# A nanobody meets a Helcococcus EIIA domain

Let's begin with a histidine. It sits in a loop of our target, the PTS EIIA type-2 domain-containing protein from Helcococcus, and shares the site with a loop tyrosine and a largely hydrophobic stretch of helix.

Here is the target: MIKEIINENLVEVNINVKNREEAIRKGGELLEKNGFIEKSYVEAMIENLKENGAYIVLAPGIAFPHARPEYGAKKIGFSIITLENAIEFGNKTNDPVKLVVCISAVDHDTHLEAFAELVDIMADEEKLNNIMNAKNKNDILKNF

And here is our starting binder, a nanobody of 112 residues: EVQLVESGGGLVQAGGSLRLSCVASGIDIEDAALAWYRQPPGNERDWVATIVEDKTLYADSVKGRFTVSRDNAKNTLYLQMNSLEPEDTATYYCWDFNRDIWGQGTLVTVSS

Backbone model:
């Protein structure tokens, strides 16, 4: 079950991006390429960022891009990318962002369990440091 | 129609306590990923706390002073704010992550 939601094909470590839109596109491409979302969902995540601003930066250094399922979510899951250099998403309190977690859910109930695990990991200082300092995909995945 | 309505704000002296409520309708709060945000005067909204299922996460500025909880029978999210400081002055909003819905906010003013 957890490997269907997150696996080595949905994780990239220390990638370079120019800005927040490119970060979301990279995370969305992992989901799209692996059959979790349609391209329209990627565009919806970017539009959500424009409309709601940096409120998707819910914790220090961490953004949670998402969109409503009707914009093209096909399977529950999320992608995780870490950035080589942290970037500004526009949240004065939580910027700069180094960890981007794009979330796909086919309805509002199914991703609660996955999101709860993410919150639990982020509340664990040691696990969060492991993810933030990851050198490879397994450094991230072993915390799940 | 899904709605979130905050209440419980007001004027309080530094060191005091307040409990904010966010009453949900049109959804079951038990099945929601919810957060508290605050907007200090003249500033943007800042994240305060998140609750999903039994898991909670807090901004460093409020850890140990604020507690998020919920009462599923009343379909209500709570924010208990203790040891309030003037910098906690803000309009407080609850937010549903999945549905991208905000309440209208409740003002908290902490006087020195």
């Amino acid at each position: 079950m957890i490997k269907e939601i997150i696996n080595e094909n949905l994780v990239e470590v220390n990638i370079n991006v120019k800005n927040r839109e490119e970060a979301i596109r990279k995370g969305g491409e992992l989901l799209e390429k692996n059959g979790f979302i349609e391209k329209s969902y990627v565009e919806a995540m970017i539009e959500n960022l424009k409309e709601n601003g940096a409120y998707i930066v819910l914790a220090p250094g961490i953004a949670f891009p998402h969109a409503r399922p009707e914009y093209g979510a096909k399977k529950i899951g999320f992608s995780i990318i870490t950035l080589e250099n942290a970037i500004e998403f526009g949240n004065k309190t939580n910027d700069p962002v180094k960890l981007v977690v794009c979330i796909s859910a086919v309805d509002h109930d199914t991703h609660l369990e996955a999101f709860a695990e993410l919150v639990d990991i982020m509340a664990d200082e040691e696990k969060l440091n492991n993810i933030m300092n990851a050198k490879n995909k397994n450094d991230i995945l072993k915390n799940f | 129609e899904v709605q979130l309505v905050e209440s419980g704000g007001g004027l309080v002296q530094a060191g005091g306590s307040l409990r904010l409520s966010c009453v949900a309708s049109g959804i079951d709060i038990e099945d929601a990923a919810l957060a508290w945000y605050r907007q200090p005067p003249g500033n943007e909204r800042d994240w305060v706390a998140t609750i999903v299922e039994d898991k909670t996460l807090y901004a460093d500025s409020v850890k140990g002073r604020f507690t998020v909880s919920r009462d599923n029978a009343k379909n209500t999210l709570y924010l208990q704010m203790n040891s309030l400081e003037p910098e906690d002055t803000a309009t407080y909003y609850c937010w549903d992550f999945n549905r991208d819905i905000w309440g209208q906010g409740t003002l908290v003013t902490v006087s020195s």

The histidine is target H66, the tyrosine is target Y55, and the helical stretch runs from target L112 to A123. Numbering is sequential along each chain, with no antibody scheme. Every structure and binding effect here is inferred by computation rather than observed. Each step mutates the best design so far, the incumbent.

## The helical face and the CDR3 contacts

The predicted outcome of L57→A is a gain in binding. In CDR2, the leucine rests against target M122 and A123, whereas alanine only grazes them. Framework W47 now reaches target M122, so perhaps the smaller side chain lets its neighbour settle in, although binder D46 loses its hydrogen bond to target T93. We carry A57 forward.

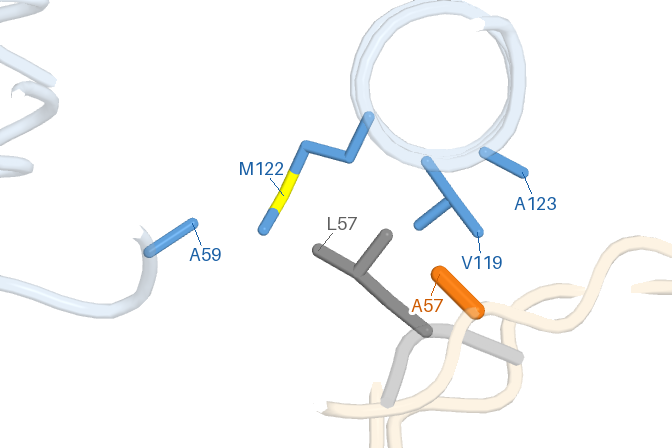
L57→A is shown near target V119, M122 and A123, with the old side chain gray, the new one orange and target residues blue. Each close-up shows one of several predicted models, with close polar atoms joined by dashes; a bond that most other predictions lack is treated as absent in the text.

If the binder undergoes D31→G + T50→I + E53→Q + F97→S, the complex is expected to form less readily. In CDR3, F97 lies against target H66, I103 and F115. Serine keeps only F115 of these and adds a hydrogen bond to target H111. Elsewhere, the G31 backbone bonds to target H108, I50 meets target V119, and Q53 eases away from target L112. Losing the aromatic ring is a plausible cost, but we cannot separate it from the other mutations. The incumbent stays.

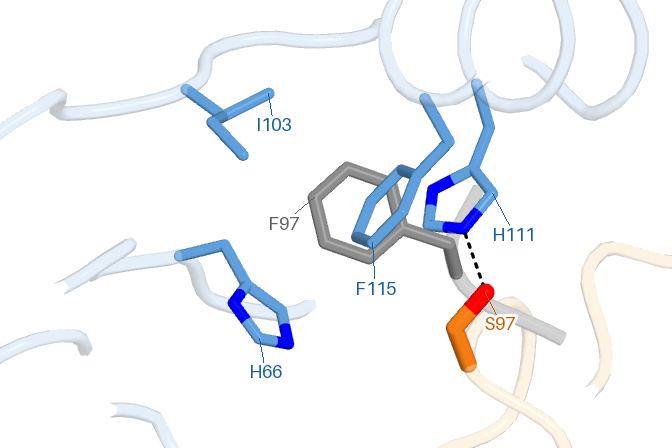
F97→S is shown among target H66, I103, H111 and F115.

Our next mutant is N98→L, and its predicted classification is strongly affinity-enhancing. In the incumbent, this CDR3 asparagine merely brushes the target. Leucine settles against target A105 and F115, while binder E53 picks up target A116. A nonpolar side chain probably suits this patch better than an amide, which needs hydrogen-bond partners when buried. This becomes the incumbent.

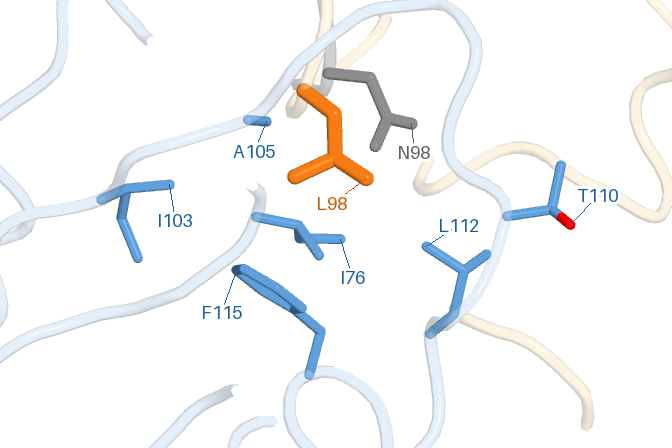
N98→L is shown with target I103, A105, L112 and F115.

Let's talk about D31→E + A33→I + E53→L + K55→S. It is predicted to help binding. In CDR1, I33 reaches target L112 and F115, where alanine made little contact, while E31 gives up the aspartate's contact with target T110. In CDR2, L53 covers target L112, E113 and A116, removing a negative charge near the acidic E113. S55 trades the lysine's salt bridge with target D120 for hydrogen bonds to D120 and the backbone of target A116.

CDR3 loses some contact, including that of L98 with target F115. A better fit along the helix may outweigh this, though no single mutation can take the credit. We keep all four.

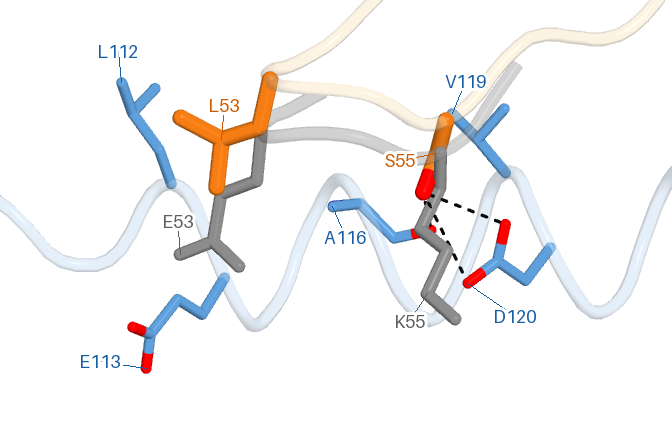
K55→S and E53→L are shown along target L112, E113, A116, V119 and D120.

Now the change is I33→Y + F97→E + R99→I + D100→Y, and the modelled hold on the target is far looser. Y33 loses target L112. E97 hydrogen-bonds to target H66 but gives up the ring's packing, and binder W95 loses that histidine too. I99, like the arginine, hardly engages. Y100 drops the bond to target Y55 and makes new ones to target N48, H66 and A67. Apparently, added polar contacts cannot repay the lost hydrophobic ones, and we keep none of this.

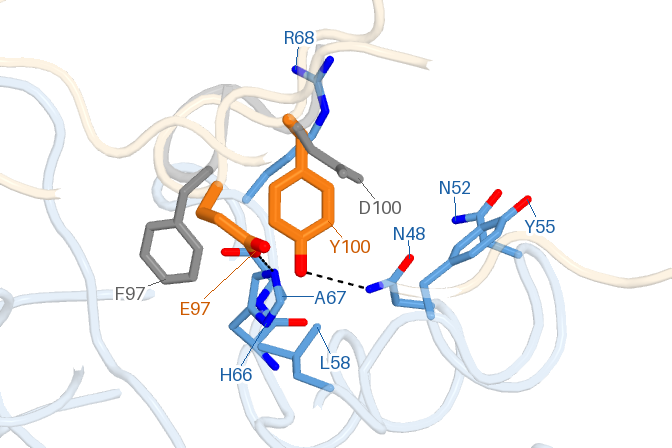
D100→Y and F97→E are shown with target N48, Y55, H66, A67 and R68.

## CDR2 along the helix

When L53→V is introduced into the incumbent, predicted binding is left essentially unchanged. The shorter valine lets go of target E113 but still sits on target L112 and A116, which suggests that the E113 contact is dispensable. Leucine stays.

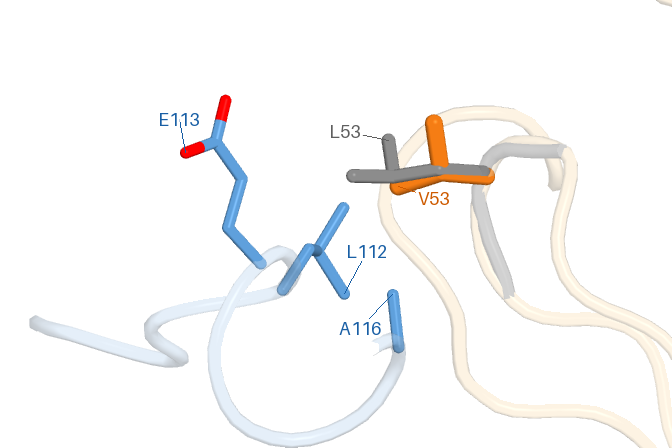
L53→V is shown beside target L112, E113 and A116.

The computed outcome of S55→I is a loss of binding. Isoleucine lies against target A116, V119 and D120, but it has no hydroxyl to bond with the A116 backbone or the D120 carboxylate. This spot seems to reward a polar partner over extra hydrophobic bulk, so serine remains.

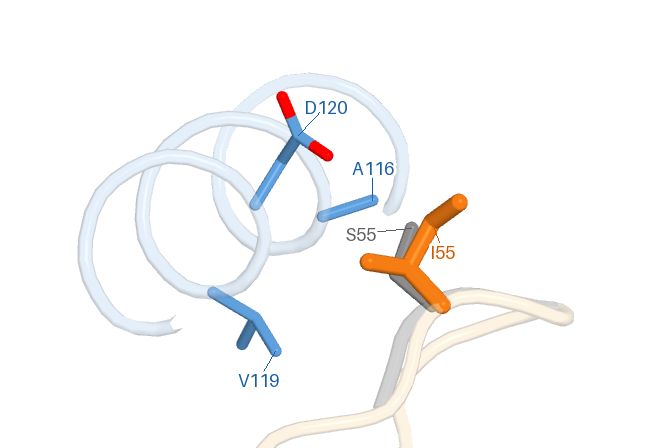
S55→I is shown beside target A116, V119 and D120.

If the binder undergoes L53→K + S55→E + T56→S + F97→N, the complex is predicted to form far less readily. K53 gains a salt bridge to target E113 but loses the leucine's packing. E55 gives up the serine's hydrogen bonds and puts a negative charge next to target D120, while S56 stays peripheral. N97 bonds to target H66 and still meets F115, but no longer reaches target I103. Binder E31 also gains contact with target H108 while approaching the like-charged D109. Repulsion and lost packing could both contribute, and the incumbent stands.

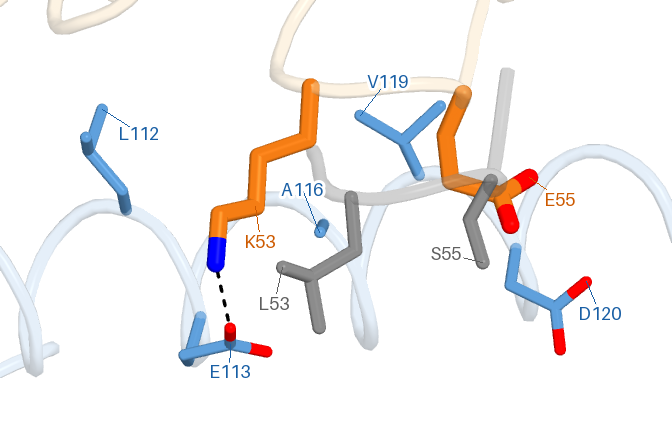
S55→E and L53→K are shown with target L112, E113, A116, V119 and D120.

Let's talk about T56→Q. It doesn't appreciably change predicted binding. Threonine and glutamine alike only skim target V119 and A123, so there seems to be little to gain or lose. We stay with threonine.

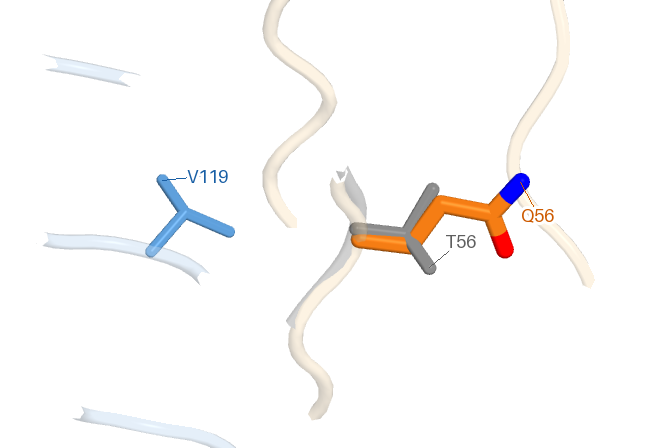
T56→Q is shown near target V119.

The next change is S55→G, and the computed hold is far looser. Glycine loses the hydrogen bonds to target A116 and D120 and retains only a faint touch on target V119. Isoleucine at least kept the packing, which may explain its smaller penalty. Glycine could also make the loop more flexible. We keep S55.

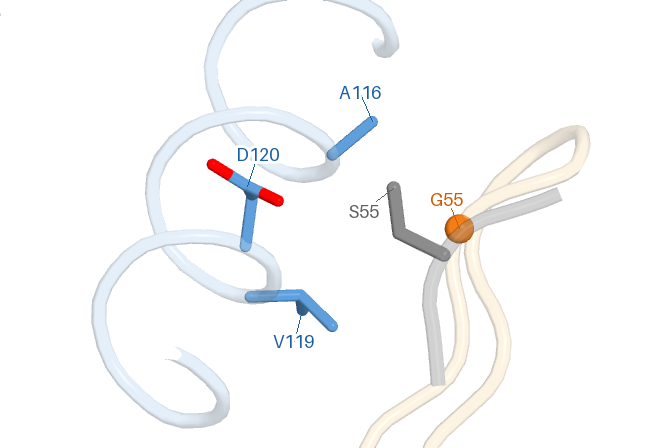
S55→G is shown with target A116, V119 and D120.

## From the helix to the histidine loop

When T50→M + V52→F + R99→K + D100→Y is introduced, predicted binding is greatly weakened. The variant has no reliable modelled placement, so its contacts cannot tell us why. In the incumbent, T50 and R99 hardly touch the target, D100 engages target Y55 and R68, and V52 nestles among target L112, F115, A116 and V119. A phenylalanine might overcrowd that niche, but this is conjecture. The set is dropped.

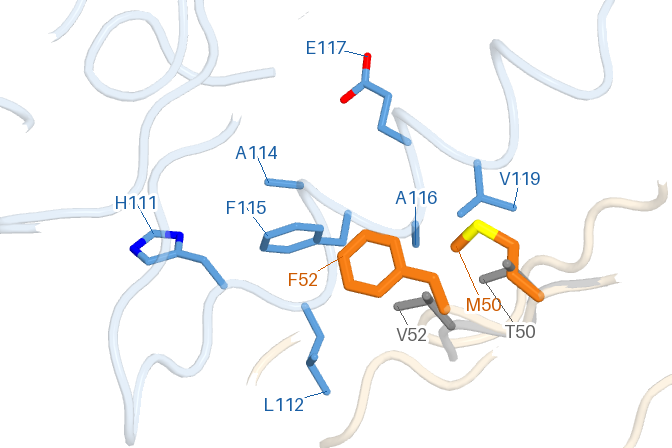
V52→F and T50→M are laid onto the earlier design's pose, near target L112, F115, A116 and V119.

The predicted outcome of D100→E is no real change in binding. The longer CDR3 acid keeps the hydrogen bond to target Y55 and the contact with target R68. It adds a bond to target H66 with no evident benefit, so aspartate stays.

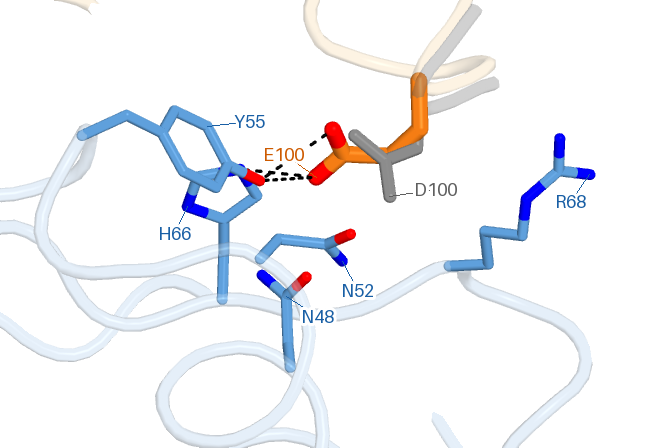
D100→E is shown among target N48, N52, Y55, H66 and R68.

If the binder undergoes L53→F, the complex is expected to form much less readily. The ring still meets target L112 and E113 but loses target A116, which leucine and valine both touch. That alone hardly explains so large a drop; perhaps the rigid ring is too bulky to lie close to the helix. We retain leucine.

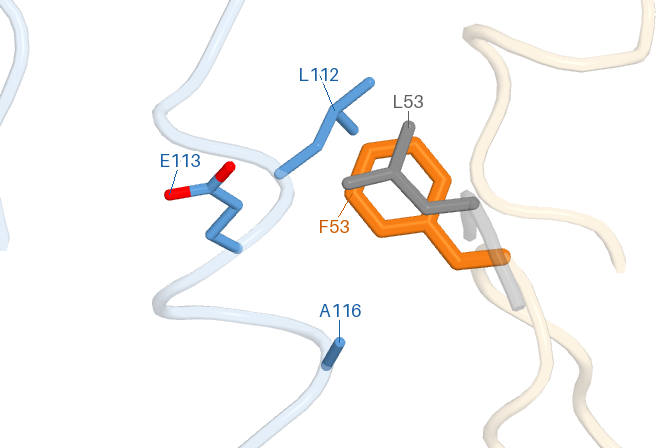
L53→F is shown beside target L112, E113 and A116.

## CDR1 and CDR3 together

The mutant I29→V + I33→A + L98→N + D100→E is classified, by prediction, as affinity-reducing. Binder position 29 makes no lasting contact either way, and E100, which again bonds to target H66, is neutral on its own. Suspicion therefore falls on the reversions: A33 withdraws from target L112 and F115, and N98 only grazes target A105. The incumbent stays.

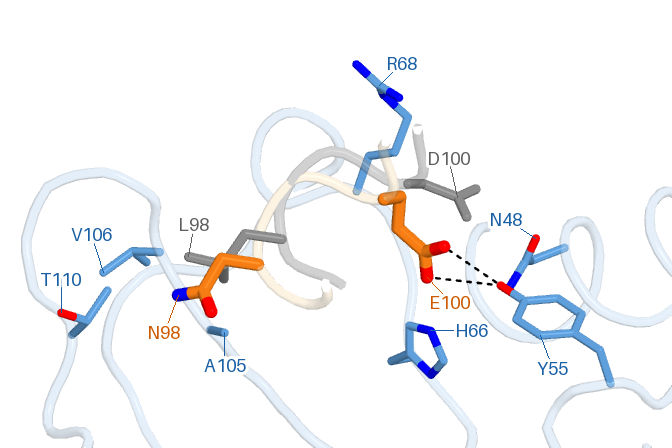
D100→E and L98→N are shown with target Y55, H66, R68 and A105.

Let's talk about D28→T + I33→A + L98→N + D100→E. It hurts modelled binding. Neither residue at binder position 28 steadily touches the target, and E100 again reaches target H66. A33 loses close packing on target L112 and F115, and N98 loses target A105. The same result with a different CDR1 companion strengthens the case against the reversions, without separating them. We keep none of these mutations.

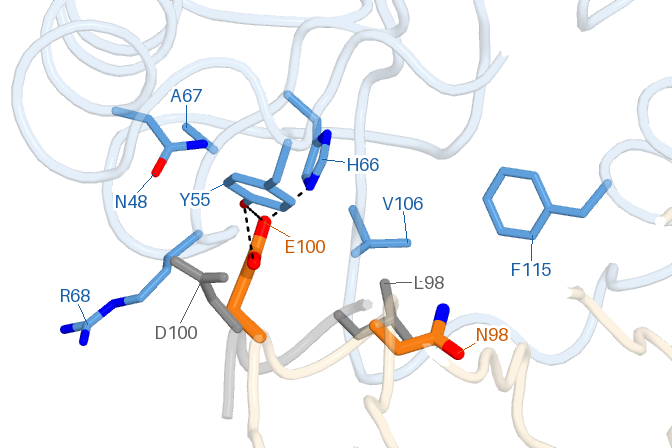
D100→E and L98→N are shown with target Y55, H66, R68, V106 and F115.

## The whole interface

The best design comes from the fourth step and carries D31→E + A33→I + E53→L + K55→S + L57→A + N98→L. It is predicted to bind far better than the start, with a confidently modelled interface.

Here is its sequence: EVQLVESGGGLVQAGGSLRLSCVASGIDIEEAILAWYRQPPGNERDWVATIVLDSTAYADSVKGRFTVSRDNAKNTLYLQMNSLEPEDTATYYCWDFLRDIWGQGTLVTVSS

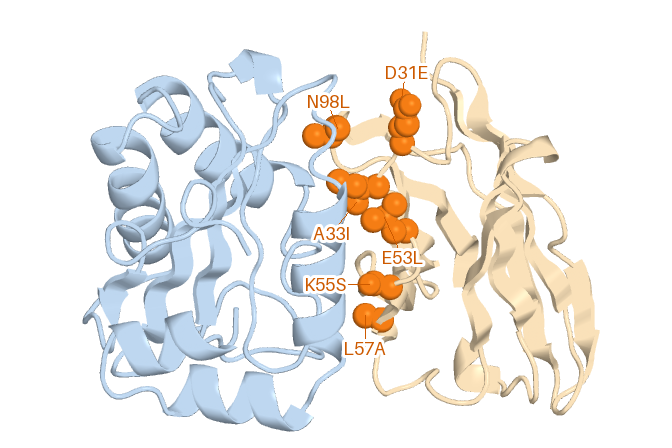
The final complex is shown with the target pale blue, the binder pale orange and the side chains that differ from the start as orange spheres.

So what does this target want? The predictions favor well-sized hydrophobic side chains: binder I33 and V52 against target L112 and F115, leucine or valine at binder position 53 over target A116, and L98 against target A105. They favor keeping the F97 ring against target H66, I103 and F115, although it is only ever replaced alongside other mutations.

Near target D120, they favor a small hydrogen-bonding serine at binder position 55, and further along, alanine over leucine at 57. Either acid serves at binder position 100, beside target Y55 and R68. Binder Y37, W95 and W102 also surround target Y55, and W47 covers target L58 and M122, but these aromatics remain untested.

What the predictions disfavor in the binder is phenylalanine at 53, glycine or isoleucine at 55, asparagine at 98 and, less certainly, a polar residue at 97 or an acid facing target D120. On this surface, an extra hydrogen bond or salt bridge does not appear to make up for lost packing.